# Refining a Minibinder Against a Bacterial Zinc Ribbon Protein

The target is a zinc ribbon domain-containing protein from Bacteria.

Target sequence: MKCPVCGAEIDPPLPIGRREHCEKCGADLHACRCCTFHDTSAYNECREPQADRVVDKEAANFCDYFEPSGIAGTGSGLSDKDKAKSALDDLFKK

Starting minibinder sequence: SPKAMREARIRETYRKILRRINRSIERDRRKLEANRGNPELAANIELYIMRLYEMRSRLLKLMRAPVNVDKFEDFYSRFQFIMAIGRILLQ

The predicted pose of the binder on its target:
């Protein structure tokens, strides 16, 4: 995946737990800043209106709606889908 | 007691997740019907729905068992991840 904070290609354990950090920059990965819904122009900096307000957008959180934004790379949509299929299979092997 | 309150919150979180999985299945079933003319997308939707049912089955087992915080944390992380996968896979 690509780190949403520093842009580096990283390979953290999946699924992303609350304690996971970017191996390059040290950022918490389970945080609003690394979430698909993060939007600095929206209320609570979040496009999910049902999510509870989070004060520190860079700290690891307990948000019920967290979705990691770095799973899809910047490549073609077909490449992103192939990665998603592989990740989906991996979720159920353990 | 603090332990009982934590367990009650975990059980409430399981119920919220169950509702979200069920809504996702229903939405994705409608998306499948709307996209049967696109074989690649339809196959991806079918696969994703099958995995949502499997996730739901795991959740129901957890809901019938005594609360285990480690199992809750592992399941919750997997649930969040499958939701993110769907946003990519079903495009």
């Amino acid at each position: 995946m690509k780190c949403p904070v520093c842009g580096a290609e990283i390979d953290p354990p999946l699924p992303i737990g609350r304690r996971e950090h970017c191996e390059k920059c040290g950022a918490d990965l389970h945080a609003c800043r690394c979430c698909t819904f993060h939007d600095t122009s929206a209320y609570n900096e979040c496009r999910e209106p049902q999510a509870d307000r989070v004060v520190d957008k860079e700290a690891a959180n307990f948000c019920d709606y967290f979705e990691p934004s770095g799973i899809a790379g910047t490549g073609s949509g077909l490449s992103d889908k192939d990665k998603a299929k592989s990740a989906l299979d991996d979720l159920f092997k353990k | 007691s603090p332990k009982a309150m934590r367990e009650a919150r975990i059980r409430e979180t399981y119920r919220k997740i169950l509702r979200r999985i069920n809504r996702s299945i229903e939405r994705d079933r409608r998306k499948l019907e709307a996209n049967r003319g696109n074989p690649e997308l339809a196959a991806n939707i079918e696969l994703y729905i099958m995995r949502l049912y499997e996730m739901r089955s795991r959740l129901l087992k957890l809901m019938r068992a005594p609360v285990n915080v480690d199992k809750f944390e592992d399941f919750y992380s997997r649930f969040q991840f499958i939701m993110a996968i769907g946003r990519i896979l079903l495009q």

Structures and outcomes alike are computed here: each effect on binding is a prediction, made by scoring modelled interfaces, and none has been measured.

## Round 1: Q80N

The substitution Q80N, on the binder's helix 3, leaves predicted affinity essentially unchanged, so the starting design remains the incumbent. Gln80 hydrogen-bonds to the target's His30 and to the backbone of its Cys63, and lies against its Phe66. Asn80 keeps only loose proximity to His30, Asp64 and Phe66, and the binder's Tyr76 loses its hydrogen bond to the side chain of Asp64. Asparagine carries the same amide on a shorter side chain, which may explain the weaker reach. Why losing these contacts costs nothing in the prediction is not clear from the model.

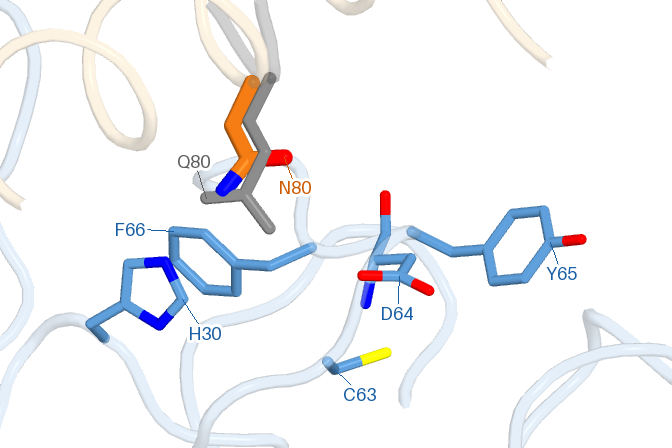
Close-up of Q80N, with the old side chain in gray, the new one in orange and the target's His30, Cys63, Asp64, Tyr65 and Phe66 in blue. The close-ups each come from a single predicted structure, whose polar contacts are dashed; some don't hold up in repeat predictions, and the text doesn't count them.

## Round 2: R19A

R19A, on helix 1, is predicted to make no real difference, and the incumbent stays. Arg19 has no lasting contact with the target, and neither does Ala19. The one recorded change lies elsewhere: the binder's Tyr76 no longer hydrogen-bonds to the backbone of the target's Cys63. Removing a large, charged side chain probably matters little here because that side chain is not engaged with the target in the first place.

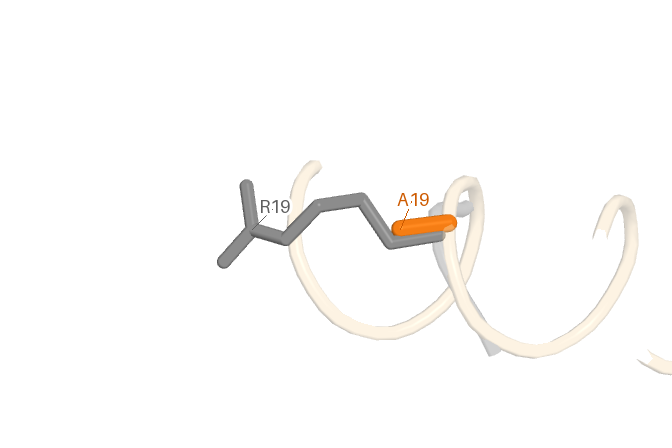
Close-up of R19A, where no target residue is close enough to be drawn.

## Round 3: E40K/Y48H

Two substitutions on helix 2 arrive together, E40K and Y48H. The pair is a poorer predicted binder, and the incumbent is kept. Before the change, Glu40 makes no lasting contact with the target, while Tyr48 only grazes the target's Leu88. The model does not settle on a reliable arrangement for the new pair, so the contacts of Lys40 and His48 cannot be read. The loss therefore goes unexplained, and it cannot be assigned to either substitution.

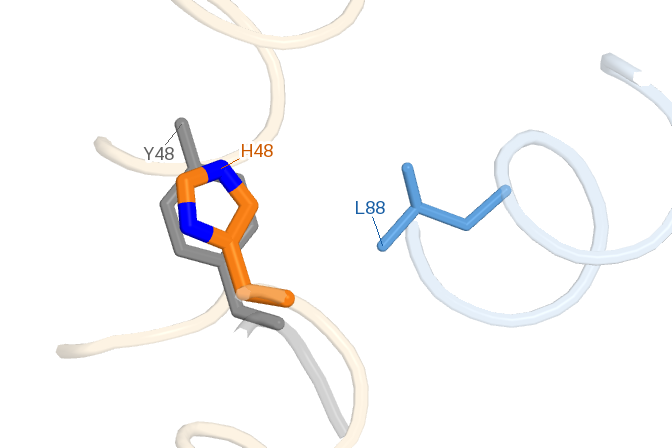
Close-up of Y48H, with the target's Leu88 drawn.

## Round 4: E12R/F81A

This round pairs E12R on helix 1 with F81A on helix 3. Together they are expected to enhance affinity, and both are carried forward in a new incumbent. Residue 12 has no lasting target contact as either glutamate or arginine. Phe81 covers a broad greasy area of the target, including Leu14, Pro15, Pro68, Ile71, Ala87 and Leu91; the much smaller Ala81 touches only Leu91. Nearby, the binder's Ser77 and Arg78 let go of Pro15, and Tyr76 loses its hydrogen bond to Asp64, while Tyr48 now rests on Leu88. So much lost contact does not explain a gain, and the two substitutions are not separated.

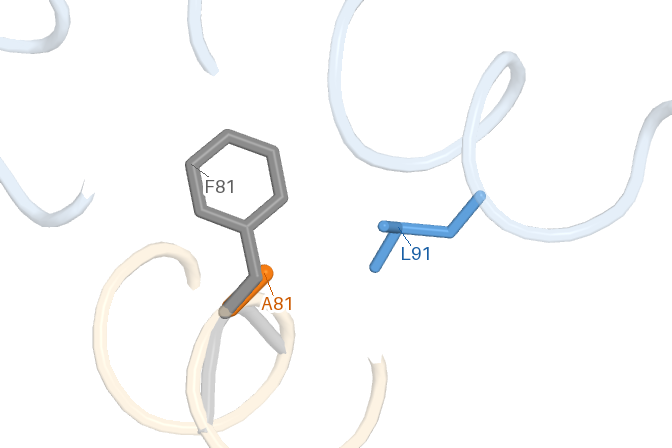
Close-up of F81A, with the old binder laid onto the new pose and the target's Leu91 drawn.

## Round 5: R19A

R19A is tried again, now on the changed incumbent. The modelled interaction is neither stronger nor weaker to any meaningful degree, and Arg19 stays. As before, neither the arginine nor the alanine holds any lasting contact with the target, and this time no other contact changes. A side chain that does not meet the target has little to lose by being shortened, which fits both rounds at this position.

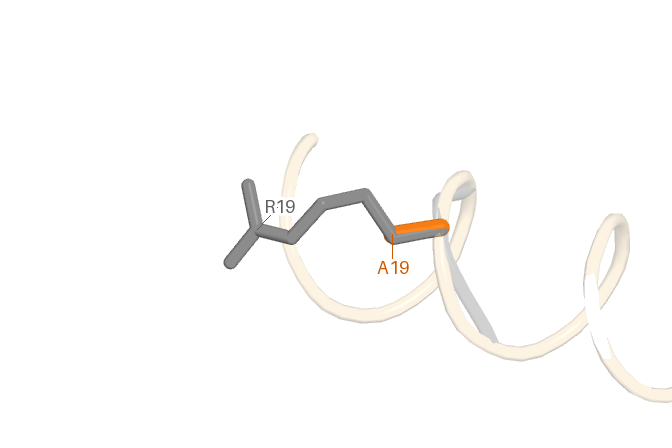
Close-up of R19A, with the old binder laid onto the new pose and no target residue close enough to be drawn.

## Round 6: L41I

L41I, on helix 2, gives a design predicted to bind about as well as the incumbent, which is retained. Leu41 makes no lasting contact with the target, and Ile41 makes none either. The two side chains are also alike in size and greasiness, so a flat result is unsurprising: the substitution changes little, at a place the target does not touch.

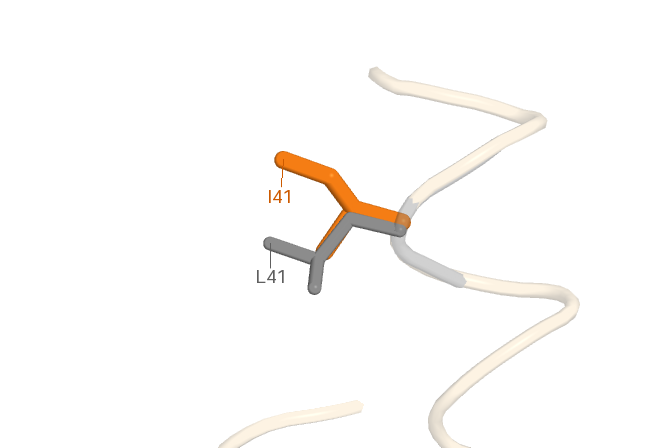
Close-up of L41I, with the old binder laid onto the new pose and no target residue close enough to be drawn.

## Round 7: Y76F

Y76F removes a single hydroxyl group from a helix 3 side chain. Predicted affinity rises, and Phe76 enters the incumbent. In the design it replaces, Tyr76 has no lasting contact with the target. Phe76 settles against the target's Arg18, His30, Phe62 and Asp64. Salt bridges also appear around it: the binder's Lys16 and Arg20 each pair with the target's Asp64, and the binder's Asp70 pairs with the target's Arg19. A plain aromatic ring probably suits a pocket lined partly by Phe62 and His30 better than one carrying a polar hydroxyl.

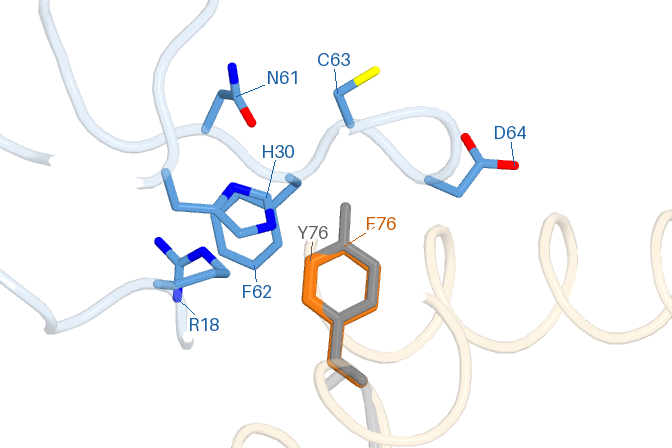
Close-up of Y76F, with the old binder laid onto the new pose and the target's Arg18, His30, Asn61, Phe62, Cys63 and Asp64 drawn.

## Round 8: R20H/I85L

R20H on helix 1 is joined by I85L on helix 3. The combination is expected to hurt badly, and neither is kept. Arg20 forms a salt bridge with the target's Asp64, hydrogen-bonds to that residue's backbone and lies against Tyr65; His20 keeps only the contact with Tyr65. Leu85 holds on to Ala84, Ala87 and Leu88 but gives up Leu91. The binder's Lys16 also loses its salt bridge with Asp64, and Arg9 leaves Phe62. The lost charge pairing with Asp64 is a likely contributor, though the round cannot divide the blame.

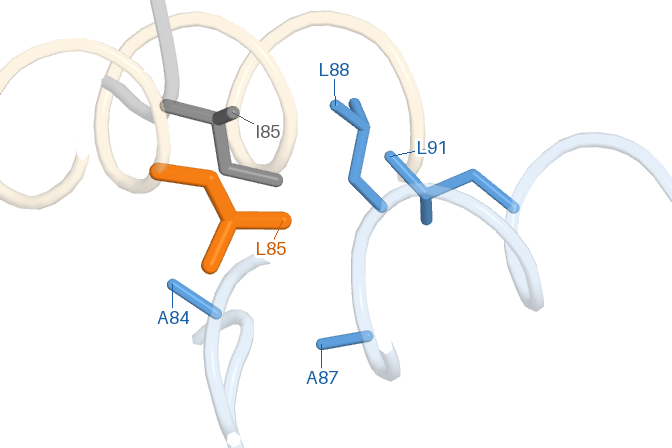
Close-up of I85L, with the target's Ala84, Ala87, Leu88 and Leu91 drawn.

## Round 9: R20Y/S77M

Here R20Y on helix 1 comes with S77M on helix 3. Predicted affinity falls sharply, and the incumbent stands. The whole binder shifts on the target. Tyr20 leaves Asp64 and Tyr65 and ends up only near Ala42, while Met77 loses the slight contact Ser77 had with Pro15 and Gly17. Salt bridges from the binder's Lys16 to Asp52 and from its Asp70 to the target's Arg19 disappear as well. Tyrosine cannot replace arginine's positive charge beside Asp64, which may be part of the problem, but the larger Met77 arrives at the same time.

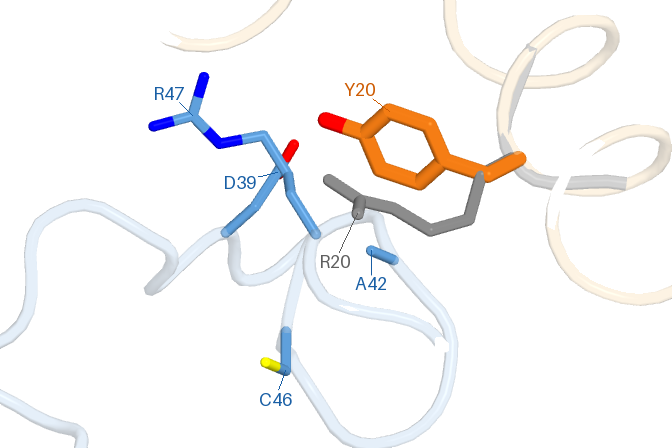
Close-up of R20Y, with the old binder laid onto the new pose and the target's Asp39, Ala42, Cys46 and Arg47 drawn.

## Round 10: V69E

V69E places an acid near the start of helix 3. It makes a better predicted binder, and Glu69 joins the incumbent. Val69 has no lasting contact with the target; Glu69 comes within loose reach of the target's Arg19. Elsewhere, the binder's Gln80 now lies against His30 and its Arg87 against Glu67. A negative charge near a positively charged arginine is plausibly favorable, even though the model shows no firm salt bridge between them.

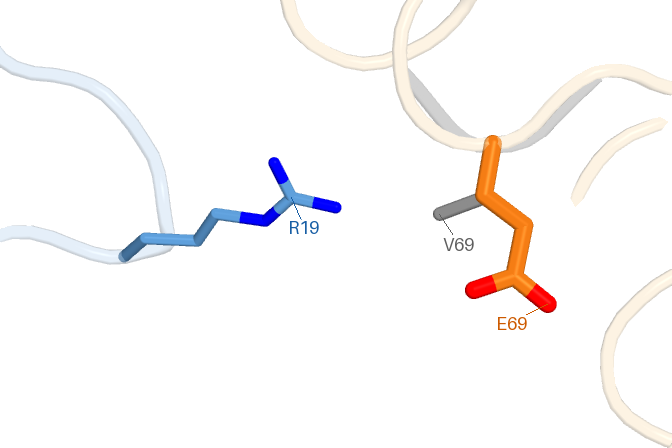
Close-up of V69E, with the target's Arg19 drawn.

## Round 11: R9Y

R9Y, early in helix 1, makes the modelled interaction much weaker, so Arg9 remains. Arg9 lies against the target's Phe62, whereas Tyr9 only grazes it. Other contacts go too: the binder's Arg20 loses its salt bridge with Asp64, Asp70 loses its own with the target's Arg19, and Glu73 no longer rests on Arg18. An aromatic ring might be expected to suit Phe62, but it lacks arginine's positive charge, and that loss may matter on this acidic side of the target.

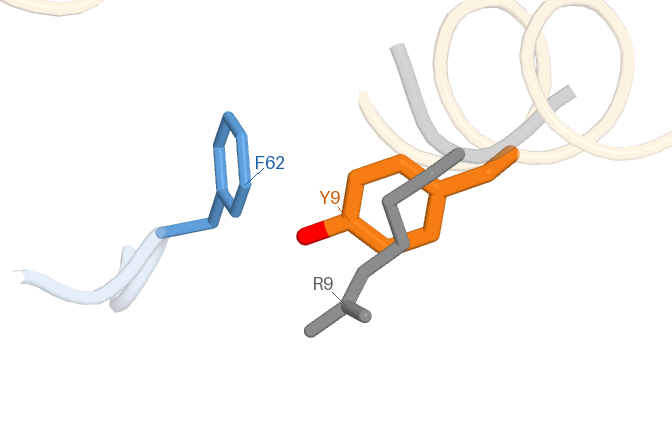
Close-up of R9Y, with the target's Phe62 drawn.

## Round 12: E73W

E73W swaps a helix 3 acid for the largest aromatic side chain. It is a far poorer predicted binder, and the incumbent is unchanged. Glu73 forms a salt bridge with the target's Arg18 and also lies against Arg19. Trp73 still touches Arg18 and adds Phe62, but the salt bridge is gone, and the binder's Phe76 loses its contact with Arg18. Added aromatic surface apparently does not make up for the missing negative charge beside two arginines.

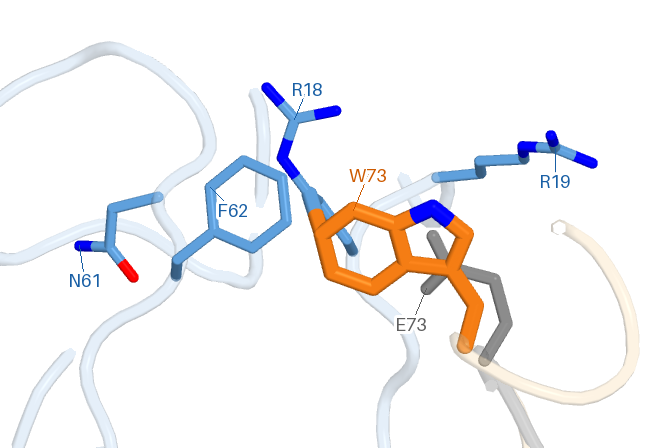
Close-up of E73W, with the target's Arg18, Arg19, Asn61 and Phe62 drawn.

## Round 13: Q80N

Q80N returns, on an incumbent that now carries Arg12, Glu69, Phe76 and Ala81. This time it is expected to help greatly, and Asn80 is carried forward. Unlike in the first round, Asn80 keeps both hydrogen bonds that Gln80 makes, to the target's His30 and to the backbone of Cys63. It exchanges packing on His30 for packing on Phe66. The shorter amide seems to fit this altered setting, but so modest a change in contacts does not account for so large a predicted gain.

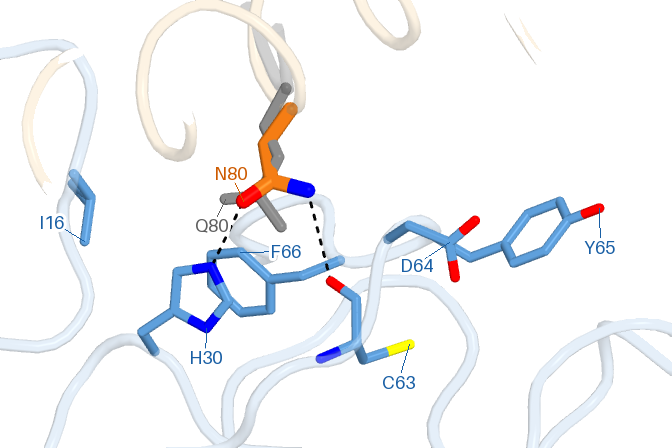
Close-up of Q80N, with the target's Ile16, His30, Cys63, Asp64, Tyr65 and Phe66 drawn.

## Round 14: R23N

R23N, on helix 1, barely moves the prediction, and Arg23 is kept. Neither the arginine nor the shorter, uncharged asparagine makes a lasting contact with the target, and nothing changes elsewhere. Unlike Arg20 on the same helix, Arg23 has no acidic partner in the model, so its charge probably contributes little.

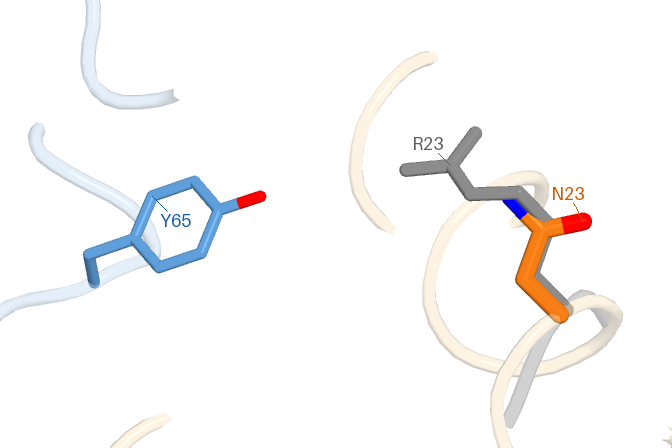
Close-up of R23N, with the target's Tyr65 drawn.

## Round 15: K16R/R87V

K16R on helix 1 is combined with R87V on helix 3. The pair is expected to reduce affinity severely, and the incumbent holds. Lys16 forms salt bridges with the target's Asp52 and Asp64; Arg16 keeps the first but only lies against Asp64. Arg87 pairs with Glu67, while Val87 merely grazes it. Valine has no charge to offer Glu67, a likely source of some of the loss, although the share due to each substitution is unknown.

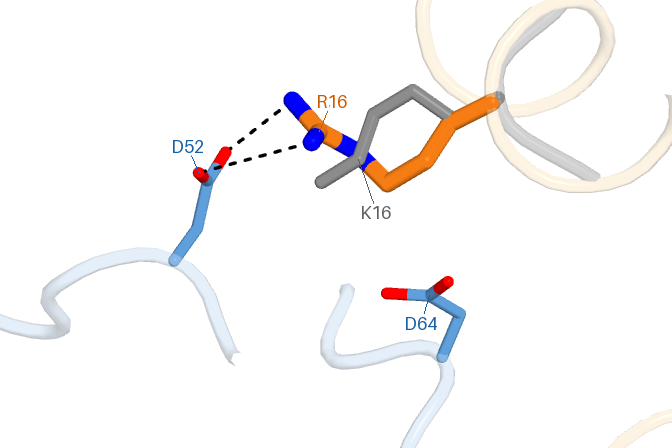
Close-up of K16R, with the target's Asp52 and Asp64 drawn.

## Round 16: Q91N

Q91N, at the binder's last residue, is predicted to be neutral, and Gln91 remains. The backbone of residue 91 hydrogen-bonds to the target's Lys81, and it does so with either side chain. Since the contact belongs to the backbone, exchanging one amide side chain for a shorter one would be expected to matter little.

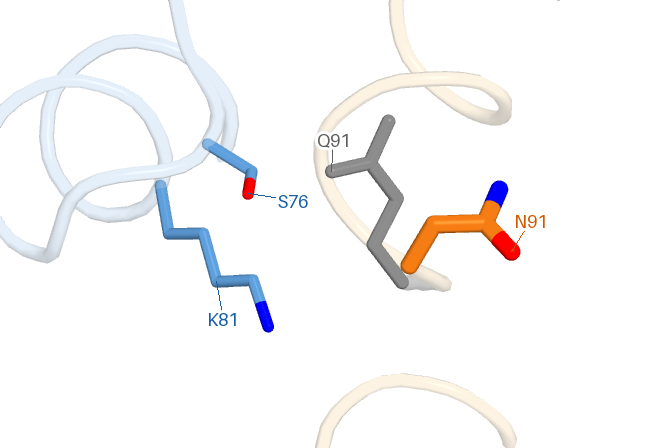
Close-up of Q91N, with the target's Ser76 and Lys81 drawn.

## Round 17: R9Y

R9Y is tested once more, now beside Asn80. It is again a poorer predicted binder, though less drastically than before, and Arg9 stays. Tyr9 now rests on the target's Phe62 just as Arg9 does, and no other contact changes. With packing preserved, the contacts do not explain the loss; the missing positive charge is one possible reason.

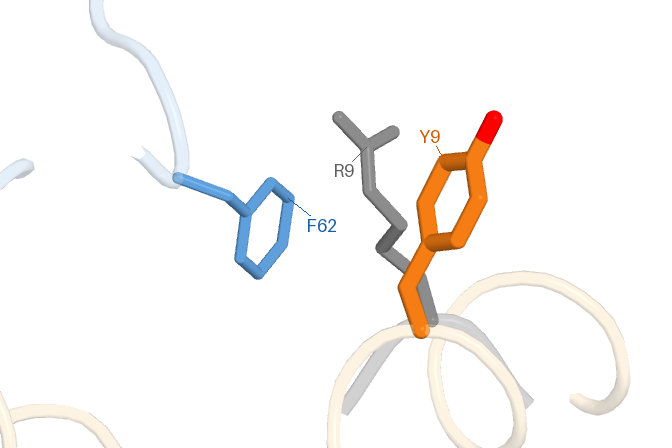
Close-up of R9Y, with the target's Phe62 drawn.

## The final design

The incumbent left standing is the best design overall. It carries E12R, V69E, Y76F, Q80N and F81A, and is predicted to bind far better than the starting design.

Final minibinder sequence: SPKAMREARIRRTYRKILRRINRSIERDRRKLEANRGNPELAANIELYIMRLYEMRSRLLKLMRAPVNEDKFEDFFSRFNAIMAIGRILLQ

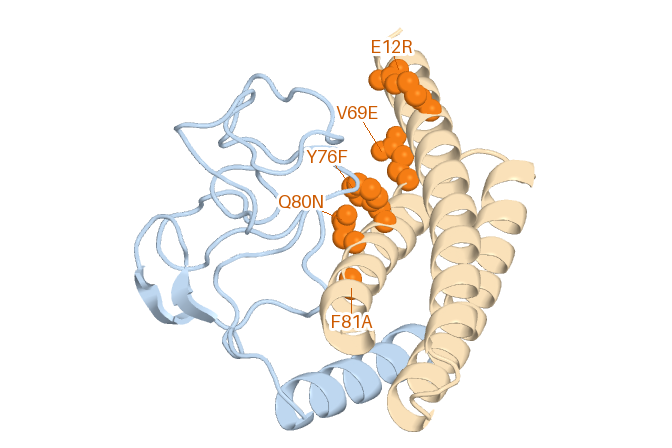
The whole final complex, with the target in pale blue, the binder in pale orange and the side chains that differ from the start as orange spheres.

## What this target wants from a binder

The predictions favor matching charge to charge around the target's loops. Arg20 and Lys16 face Asp64, with Lys16 also reaching Asp52, and Arg87 faces Glu67. Changes at all three positions accompany large predicted losses, but always in pairs, so the importance of each alone remains likely rather than shown. Arg9 is better supported: tyrosine is poorer there in two separate tests. Acids suit the side facing the target's Arg18 and Arg19, where Glu73 outperforms tryptophan and Glu69 outperforms valine.

Between these charges, position 76 favors phenylalanine over tyrosine, against Phe62 and His30. Position 80 favors a short amide that bonds to His30 and the Cys63 backbone, but the benefit depends on the surrounding design, since the same substitution is neutral at first. Ala81 is favored only in company with Arg12, so neither can be credited alone.

Helices 2 and 3 also cover a greasy patch formed by the target's Leu88, Leu91 and Phe92, using residues such as Leu47, Met55, Ile82 and Ile85. These are largely untested, and greasy side chains are the sensible default there.

The predictions advise against giving up a charged partner for an aromatic or greasy side chain, even when it still touches the target. They also suggest spending little effort on positions 19, 23 and 41, which do not engage the target, or on the side chain of residue 91, where the backbone makes the contact.